User: I have two sequences to work through.
Target, small ribosomal subunit protein uS8 (possibly one domain of it): MVIIMSVKSNLFSTLQNASQKSKLYVYVDASKYAYRFLKLLATQGIIKGFSREDLQYKVDLKKILISIKMHSRPGKQVYTKSKHIPVCKNGLGFYVLSTKDGLYTDNQARSLNLGGELVCMISIA
Starting binder, an 84-residue minibinder: SKEIKLRMFRFMLRYLKGDKKAREKALKLANNEDLDFDDKVDELEEIIKESGLSKKDRQKAYTQIDKFIDEYDEEKAAQAKAQQ

Modelled complex:
């Protein structure tokens, strides 16, 4: 459990720090979770893309500022049913949920009637 | 879901054909009914990491696993939508 949250925290901070420093790309450790998260970011247009390089992913960043706010963590896990998924007040932001069927945005999870763990909120500027 | 797991292991055995130990581990893993898809992916990546594959072949194998993760996730999403 603690190791899993450490991996998530490192992934989020690495992406956010690289974005804040206006880097063109950044490396993150490869994992199923990282793949699904990066795929979600790419599908939502937050990153240009990413590719596997042995034990890491090279993430190609856009010239936009990425902010990731953790909501669920060990000892303070936050779960929600599909009907109670919060609405992100930031028009350029969205929540990411971890469901039994994978990682989804708030809108995707609502559309699929899936609840789950409210992992983070992603904002761009 | 079971078909995606079987196809994944069939593809991986092709990548591992020159490494009998890794192939034996992959076959045992494929037949392990106590592990779900995500657990099998984790163990399979470890088998590839410790195999005798070149870096280039490992990268190809890892990329193919990522595609199977996509297929699995798309199947789960389709199942969820069908239950609306």
Where does the binder sit?

Model: Its third and fourth helices cover a largely basic patch on the target. Target Lys32, Tyr35, Arg36 and Lys39 lie on a helix, with Arg52, Asp54, Leu55 and Tyr57 beside them. Lys100, Asp101, Tyr104 and the stretch from Ser111 to Leu114 form the far end. Binder acids such as Asp42, Glu45, Asp70 and Asp73 face the target's lysines and arginines, Tyr62 covers Arg52, Asp54 and Leu55, and Gln84 reaches Ser111. All of this, structures and outcomes alike, comes from a structure prediction model; no assay has measured any binding.

User: Take Asp73 to Tyr with Ala77 to Phe, both on helix 4. What happens?

Model: In the starting design, Asp73 forms a salt bridge with target Arg36, and small Ala77 lies lightly against Tyr104 and Leu112. The double mutant is computed to be highly unfavorable, and the starting design remains the incumbent. The model finds no reliable placement for either new side chain. Probably the lost negative charge, the added bulk, or both are to blame.

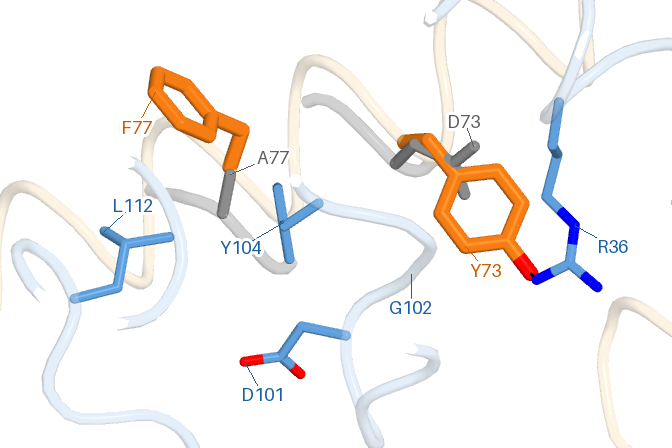
Asp73 to Tyr and Ala77 to Phe near target Arg36, Asp101, Gly102, Tyr104 and Leu112, with the old side chains gray, the new ones orange and the target's residues blue. Dashes in these pictures mark polar contacts in a single prediction; the text follows the consensus of the predictions, so the two can differ.

User: Next, Lys49 to Leu on helix 3 and Lys81 to Leu on helix 4?

Model: Both lysines have only slight contact, Lys49 with target Leu55 and Lys81 with Leu112. Predicted binding is stronger, so both leucines are carried forward in a new incumbent. Leu49 now rests against Leu55, and Leu81 against Leu112. Nonpolar side chains likely suit these leucines better than charged ones.

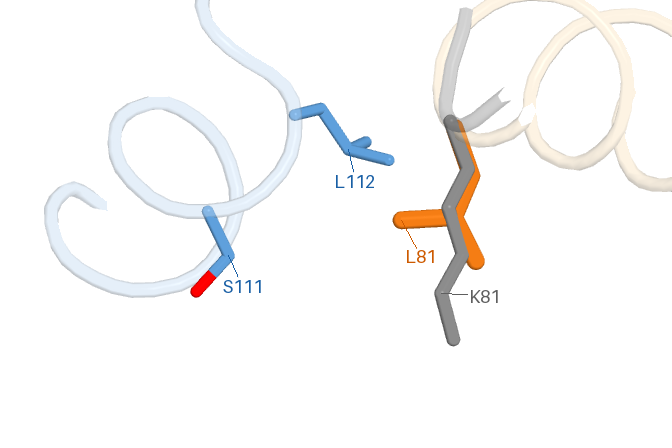
Lys81 to Leu beside target Ser111 and Leu112.

User: What if Glu45 becomes Met, Leu49 becomes Asn and Gln84 becomes Arg?

Model: Glu45 pairs with target Arg52, and Leu49 covers Leu55. The side chain of Gln84, at the binder's end, hydrogen-bonds to the backbone of Ser111 and touches Leu112 and Asn113. This mutant is expected to reduce affinity severely, and the incumbent stays. None of the three gets a dependable pose. Losing the charge at 45 and the nonpolar surface at 49 may both hurt, but the replacements can't be separated.

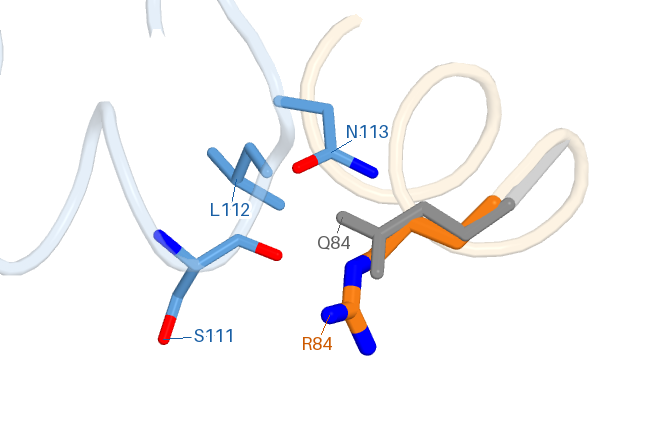
Gln84 to Arg beside target Ser111, Leu112 and Asn113.

User: And Ile69 to Glu with Asp70 to His, on helix 4?

Model: Ile69 lies against target Tyr35 and Arg36. Asp70 hydrogen-bonds to Tyr35 and forms a salt bridge with Lys39. Predicted binding is far weaker, and the pair is dropped. The new contacts can't be read with confidence. A plausible reason is that Glu69 gives up nonpolar surface while His70 gives up a full negative charge near Lys39.

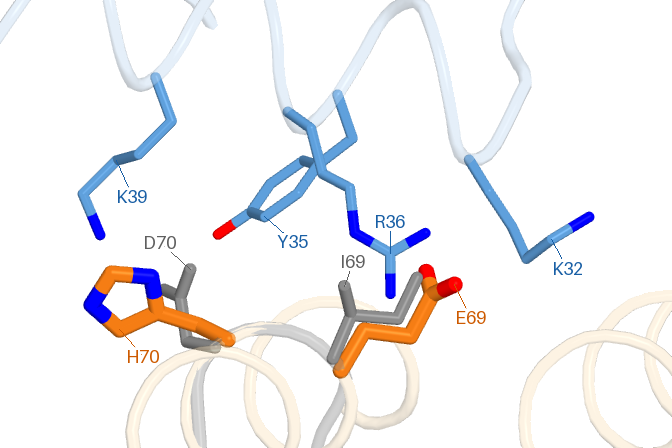
Ile69 to Glu and Asp70 to His, laid onto the earlier design's pose, near target Lys32, Tyr35, Arg36 and Lys39.

User: Try Lys55 to Phe and Ala77 to Ile.

Model: Lys55 sits loosely near target Asp54, and Ala77 rests on Tyr104. The mutant is computed to be strongly unfavorable, so the incumbent keeps both old residues. Neither new side chain is placed reliably. Phe55 removes a positive charge near an acid, and Ile77 adds bulk; either could contribute.

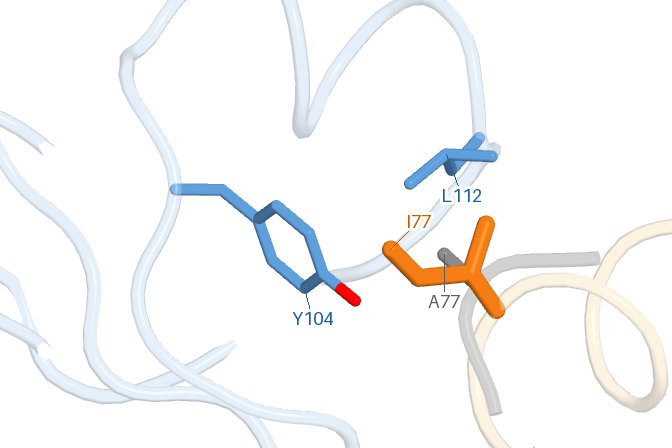
Ala77 to Ile beside target Tyr104 and Leu112.

User: Would a longer acid work at 70? Say Asp70 to Glu, together with Leu81 to Arg.

Model: Asp70 holds target Tyr35 and Lys39, while Leu81 covers Leu112. Together the replacements are expected to reduce affinity, and neither is kept. Yet Glu70 retains the hydrogen bond and salt bridge, and Arg81 still touches Leu112. The visible loss is elsewhere: Ala80 no longer meets Leu114. Putting a charge against Leu112 may also cost something, though the contacts don't settle it.

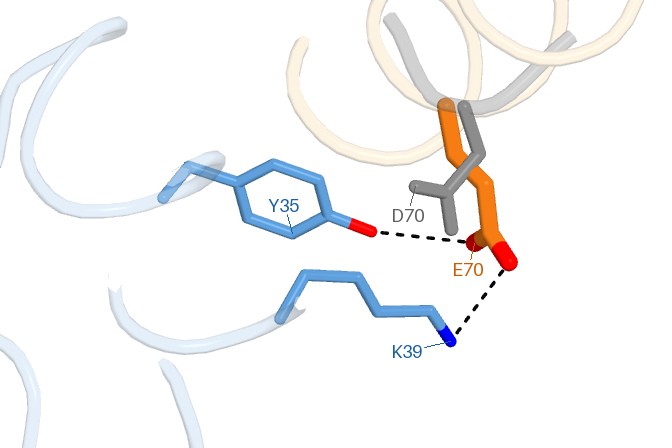
Asp70 to Glu beside target Tyr35 and Lys39.

User: How about Glu45 to Asp and Lys76 to Leu?

Model: Glu45 has its salt bridge with target Arg52, and Lys76 has one with Asp101. Predicted binding is much weaker; the incumbent is unchanged. The shorter Asp45 loses Arg52, and Leu76 still touches Asp101 but can't pair with its charge. Gln59 gains contact with Arg52, while Asp73 loses contact with Arg36 and Ala80 with Leu114. Two missing salt bridges are the likely cause.

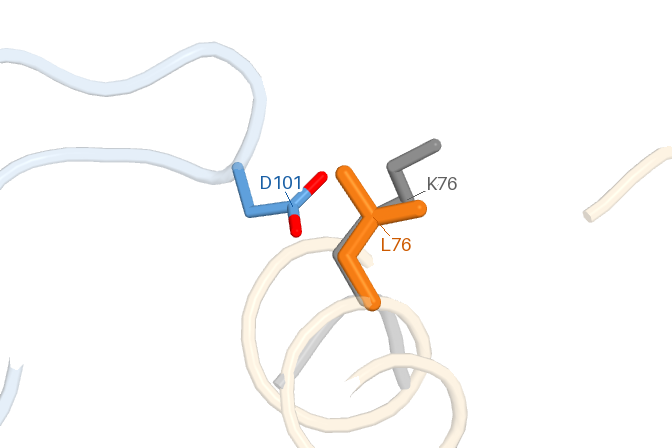
Lys76 to Leu beside target Asp101.

User: Now Glu45 to Tyr, with Gln59 to Asn on helix 4.

Model: Glu45 still pairs with target Arg52, and the side chain of Gln59 hydrogen-bonds to that residue's backbone. This mutant is expected to enhance affinity and becomes the incumbent, carrying both replacements. Tyr45 gives up the salt bridge for light contact with Lys32, Arg52 and Tyr57. Asn59 reaches the backbone of both Arg52 and Asp54, and that extra hydrogen bond may help, though the gain belongs to the pair.

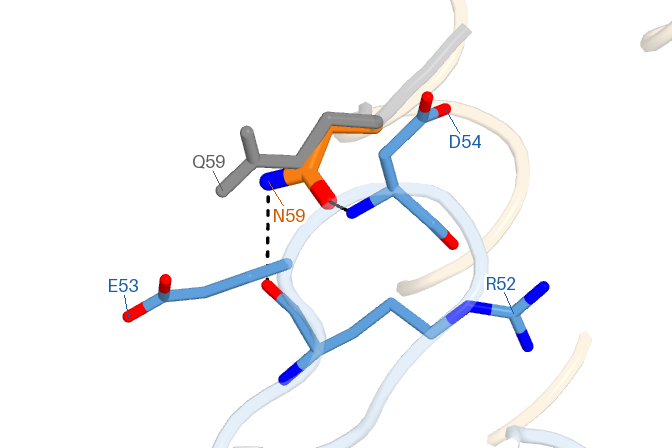
Gln59 to Asn beside target Arg52, Glu53 and Asp54.

User: What about Lys67 to Pro with Gln84 to Lys?

Model: Lys67, on helix 4, only grazes target Tyr35. Gln84 hydrogen-bonds to the backbone of Ser111 and Leu112 and touches Asn113. The mutant is computed to be very unfavorable and is set aside, with no trustworthy pose for either residue. Proline disrupts helices, and helix 4 carries much of the interface, so that is a likely cause; Lys84's share is unknown.

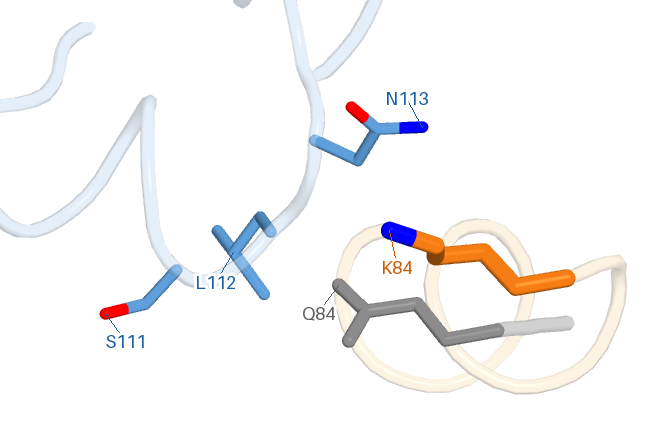
Gln84 to Lys beside target Ser111, Leu112 and Asn113.

User: Then Val41 to Asp on helix 3, plus Leu81 to Ile?

Model: Val41 lies against target Lys32, and Leu81 against Leu112. Predicted binding drops sharply, and the incumbent holds. The model can't place the new side chains with confidence. Asp41 could in principle attract Lys32, so charge alone doesn't explain the result; lost nonpolar contact is one possibility.

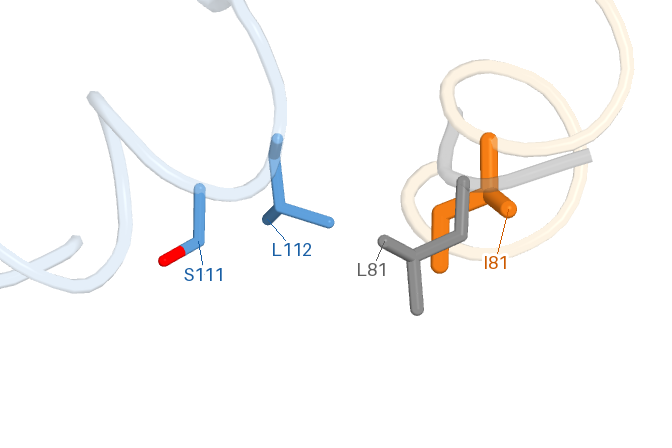
Leu81 to Ile beside target Ser111 and Leu112.

User: Try Tyr62 to Gln and Gln84 to Asn.

Model: Tyr62 covers target Arg52, Asp54 and Leu55, while Gln84 holds the backbone of Ser111 and Leu112. The pair is expected to reduce affinity, so it isn't adopted. Gln62 hydrogen-bonds to Arg52 but leaves Asp54 and Leu55. Asn84 keeps both backbone bonds but loses Asn113, and Ala77 gains Tyr104. The smaller, nonaromatic side chain at 62 probably covers too little.

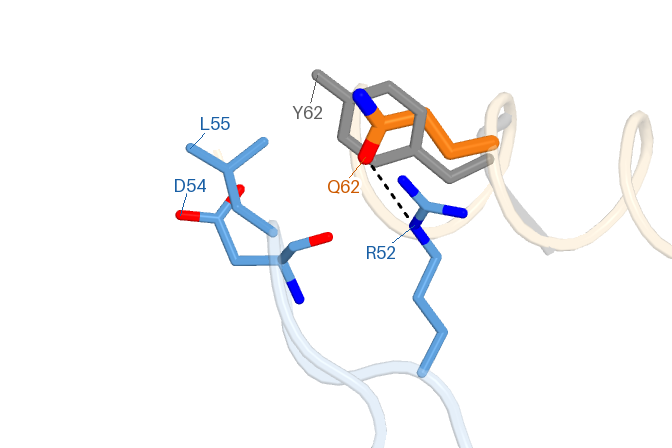
Tyr62 to Gln beside target Arg52, Asp54 and Leu55.

User: Glu24 to Asp and Ile69 to Leu look mild. Are they?

Model: Glu24, on helix 2, has no lasting contact with the target; Ile69 touches Lys32, Tyr35 and Arg36. Even so, the mutant is computed to be highly unfavorable, and the incumbent survives. The pose is too uncertain to show why, and such small changes in chemistry offer no clear reason.

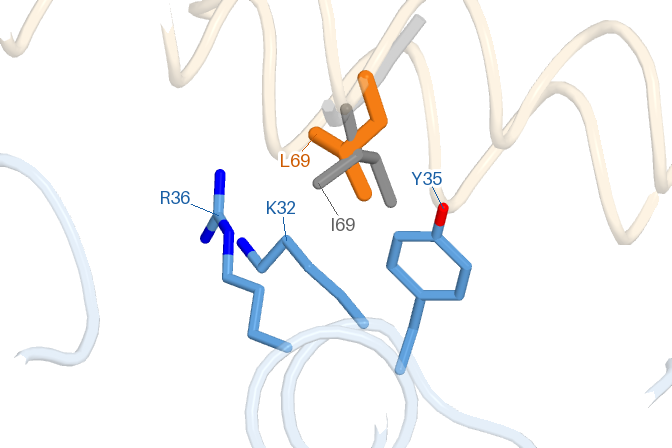
Ile69 to Leu beside target Lys32, Tyr35 and Arg36.

User: What of Tyr45 to Phe, Asn59 to Leu and Asp73 to Asn together?

Model: Tyr45 lightly meets target Lys32, Arg52 and Tyr57. Asn59 hydrogen-bonds to the backbone of Arg52 and Asp54, and Asp73 forms a salt bridge with Arg36. Predicted binding is far weaker, and none of the three is kept. No new contact is reliable. Leu59 can't make the side-chain hydrogen bonds and Asn73 lacks the charge, so polar losses probably matter, in unknown proportion.

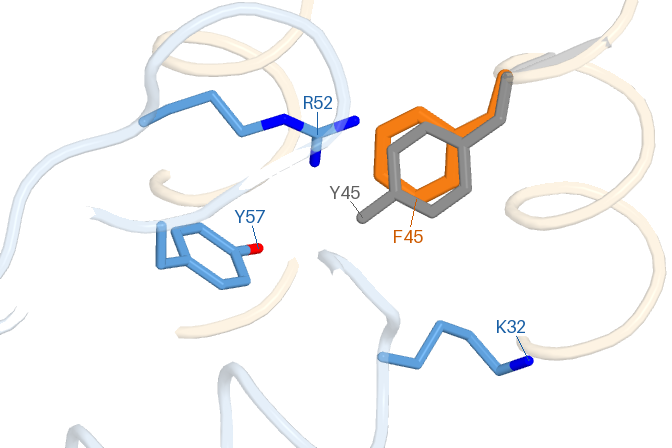
Tyr45 to Phe, laid onto the earlier design's pose, near target Lys32, Arg52 and Tyr57.

User: Next, Glu43 to Ala on helix 3 and Ala80 to Arg on helix 4.

Model: Glu43 doesn't engage the target, and Ala80 touches Leu112. The mutant is computed to be favorable, and both replacements enter the new incumbent. Ala43 still makes no contact. Arg80 forms a salt bridge with target Asp101 and covers Leu112 and Leu114, despite sitting near the like charge of Lys100; Asp73 loses some contact with Arg36. Arg80's added reach and charge pairing are the likelier source of the gain, though Ala43 isn't tested apart.

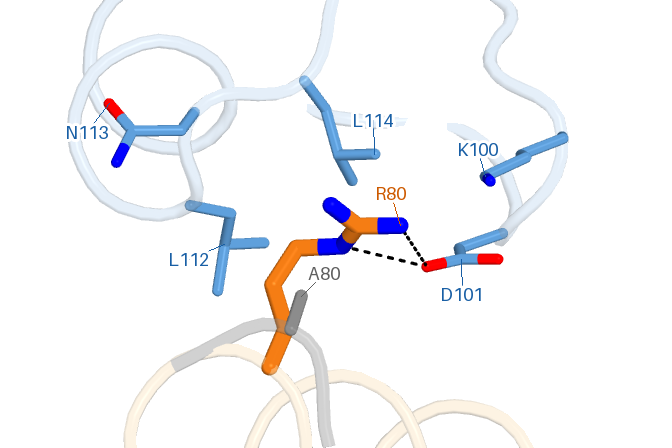
Ala80 to Arg near target Lys100, Asp101, Leu112, Asn113 and Leu114.

User: Can Tyr62 become Phe while Ile69 becomes Leu?

Model: Tyr62 covers target Arg52, Asp54 and Leu55; Ile69 touches Lys32, Tyr35 and Arg36. This version is expected to reduce affinity, leaving the incumbent in place. Phe62 keeps all three neighbors, but Leu69 keeps only Lys32. Asp38 gains a salt bridge with Lys32, while Asn59 loses its bond to the Arg52 backbone and Asp70 its bond to Tyr35. The narrower contact at 69 may be part of the cause.

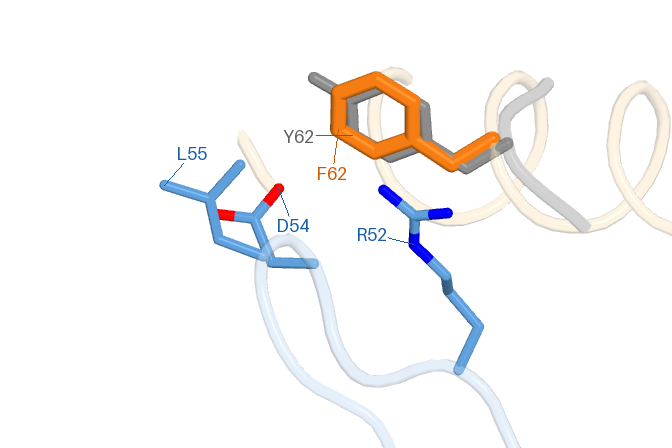
Tyr62 to Phe beside target Arg52, Asp54 and Leu55.

User: Then Tyr62 to Phe again, now with Leu13 to Phe on helix 1 and Asp70 to Gly?

Model: Leu13 is away from the target, Tyr62 has the same three neighbors, and Asp70 holds Tyr35 and Lys39. Predicted binding is stronger, and all three replacements join the incumbent. Phe62 keeps its contacts, while Gly70 only brushes Tyr35. Glu74 now pairs with Lys39, Tyr45 hydrogen-bonds to Arg52, and Asn59 also touches Arg52. Asp38 lets go of Lys32, and Leu49 of Leu55. Glu74 may make up for the lost acid at 70, but the contacts don't show which replacement helps.

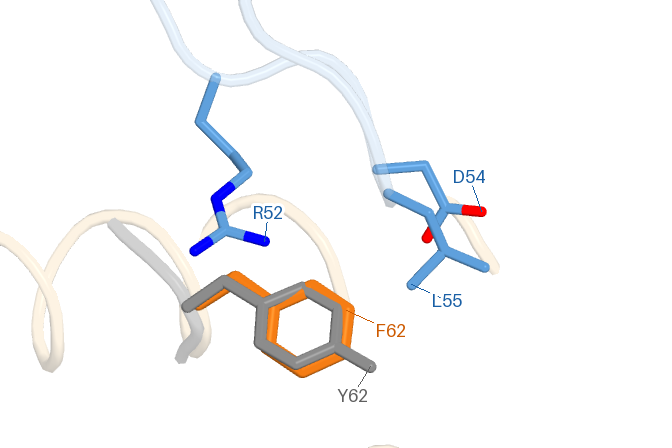
Tyr62 to Phe beside target Arg52, Asp54 and Leu55.

User: Consider Asp42 to Glu and Ile48 to Thr on helix 3, with Ile69 to Leu.

Model: Asp42 pairs with target Lys32, Ile48 has no lasting target contact, and Ile69 touches Lys32, Tyr35 and Arg36. Predicted binding is essentially unchanged, so the incumbent stays. Glu42 keeps the salt bridge and Leu69 all three neighbors, but Tyr45 and Asn59 lose hydrogen bonds to Arg52. Similar charge and similar nonpolar character probably explain the small effect.

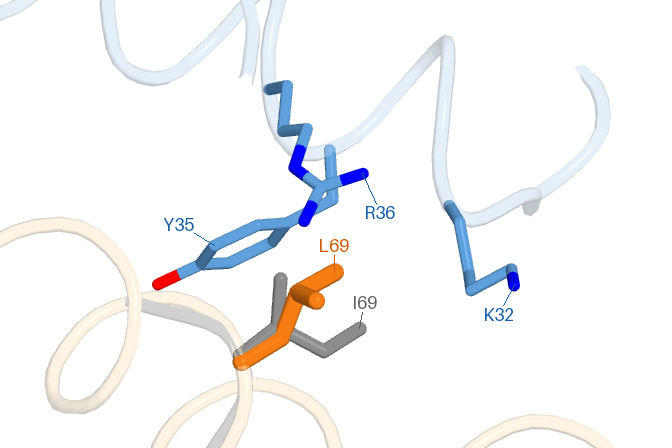
Ile69 to Leu beside target Lys32, Tyr35 and Arg36.

User: And Ile69 to Leu with Lys21 to Ser on helix 2?

Model: Lys21 makes no lasting target contact, and Ile69 has its usual three neighbors. The mutant is computed to be neither favorable nor unfavorable to any clear degree, and it isn't carried forward. Leu69 again keeps Lys32, Tyr35 and Arg36, though Tyr45 loses its hydrogen bond to Arg52. In this background, leucine seems a fair substitute for isoleucine.

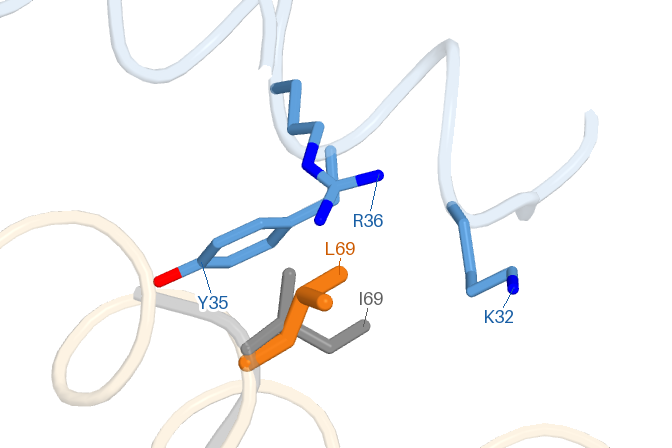
Ile69 to Leu beside target Lys32, Tyr35 and Arg36.

User: What about Val41 to Ile, Ile69 to Thr and Gln84 to His?

Model: Val41 lies against target Lys32, Ile69 touches Lys32, Tyr35 and Arg36, and Gln84 holds the backbone of Ser111 and Leu112. Predicted binding is much weaker, and the incumbent remains. Ile41 keeps Lys32, but Thr69 loses it. His84 trades two backbone bonds for one hydrogen bond to Asn113, and Asn59 lets go of Arg52. Less nonpolar surface at 69 and fewer hydrogen bonds at 84 are likely contributors.

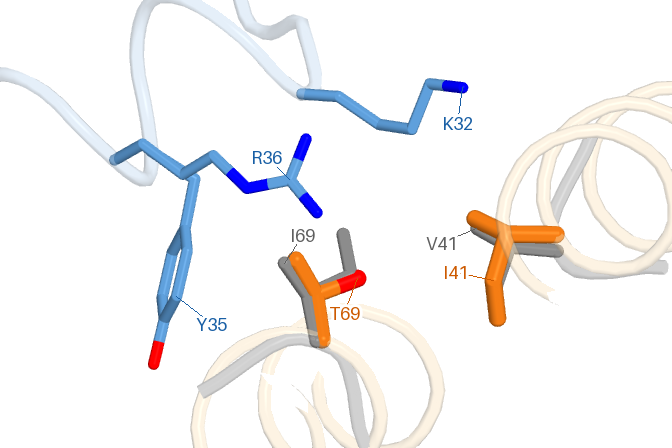
Ile69 to Thr and Val41 to Ile near target Lys32, Tyr35 and Arg36.

User: Which design is best overall, then?

Model: It is the incumbent formed when Phe13, Phe62 and Gly70 came in. It also carries Ala43, Tyr45, Leu49, Asn59, Arg80 and Leu81, and its predicted binding is far stronger than the starting design's.
Final binder: SKEIKLRMFRFMFRYLKGDKKAREKALKLANNEDLDFDDKVDALYEIILESGLSKKDRNKAFTQIDKFIGEYDEEKAAQRLAQQ

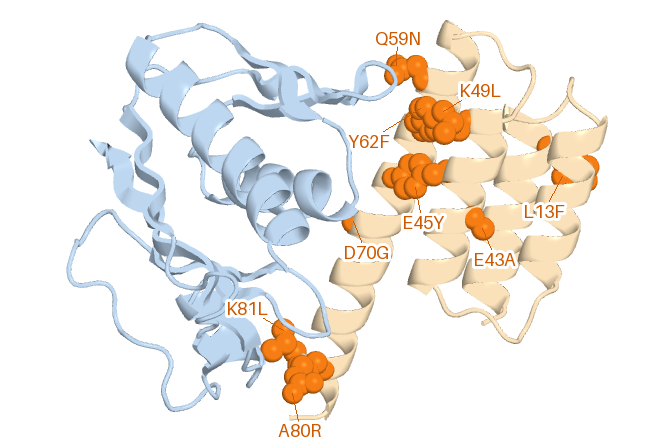
The whole final complex, with the target pale blue, the binder pale orange and the side chains that differ from the start shown as orange spheres.

User: So what does this target want from a binder?

Model: The predictions favor acids facing its basic patch: Asp42 for Lys32, Asp38 and Asp73 for Arg36, and Glu74 for Lys39. Both mutants that remove the acid at 73 fare far worse, though always with other changes. An acid at 70 appears dispensable once Glu74 reaches Lys39. Near the target's own acids the preference reverses, with Lys76 and Arg80 at Asp101, and Lys55 and Arg58 at Asp54.

Between these charges, the predictions favor an aromatic residue at 62 over Arg52, Asp54 and Leu55, and Ile or Leu at 69, although Leu69's results vary with its companions. Leu81 suits Leu112. Tyr45 and Asn59 serve Arg52 and its surroundings, and Gln84 holds the backbone at Ser111 and Leu112; each of the four replacements tried at 84 comes in a weaker mutant.

What to avoid, with the doubt that shared mutants leave: bulk at Ala77, a polar or charged residue at 69, loss of charge at 73 or 76, and proline within helix 4.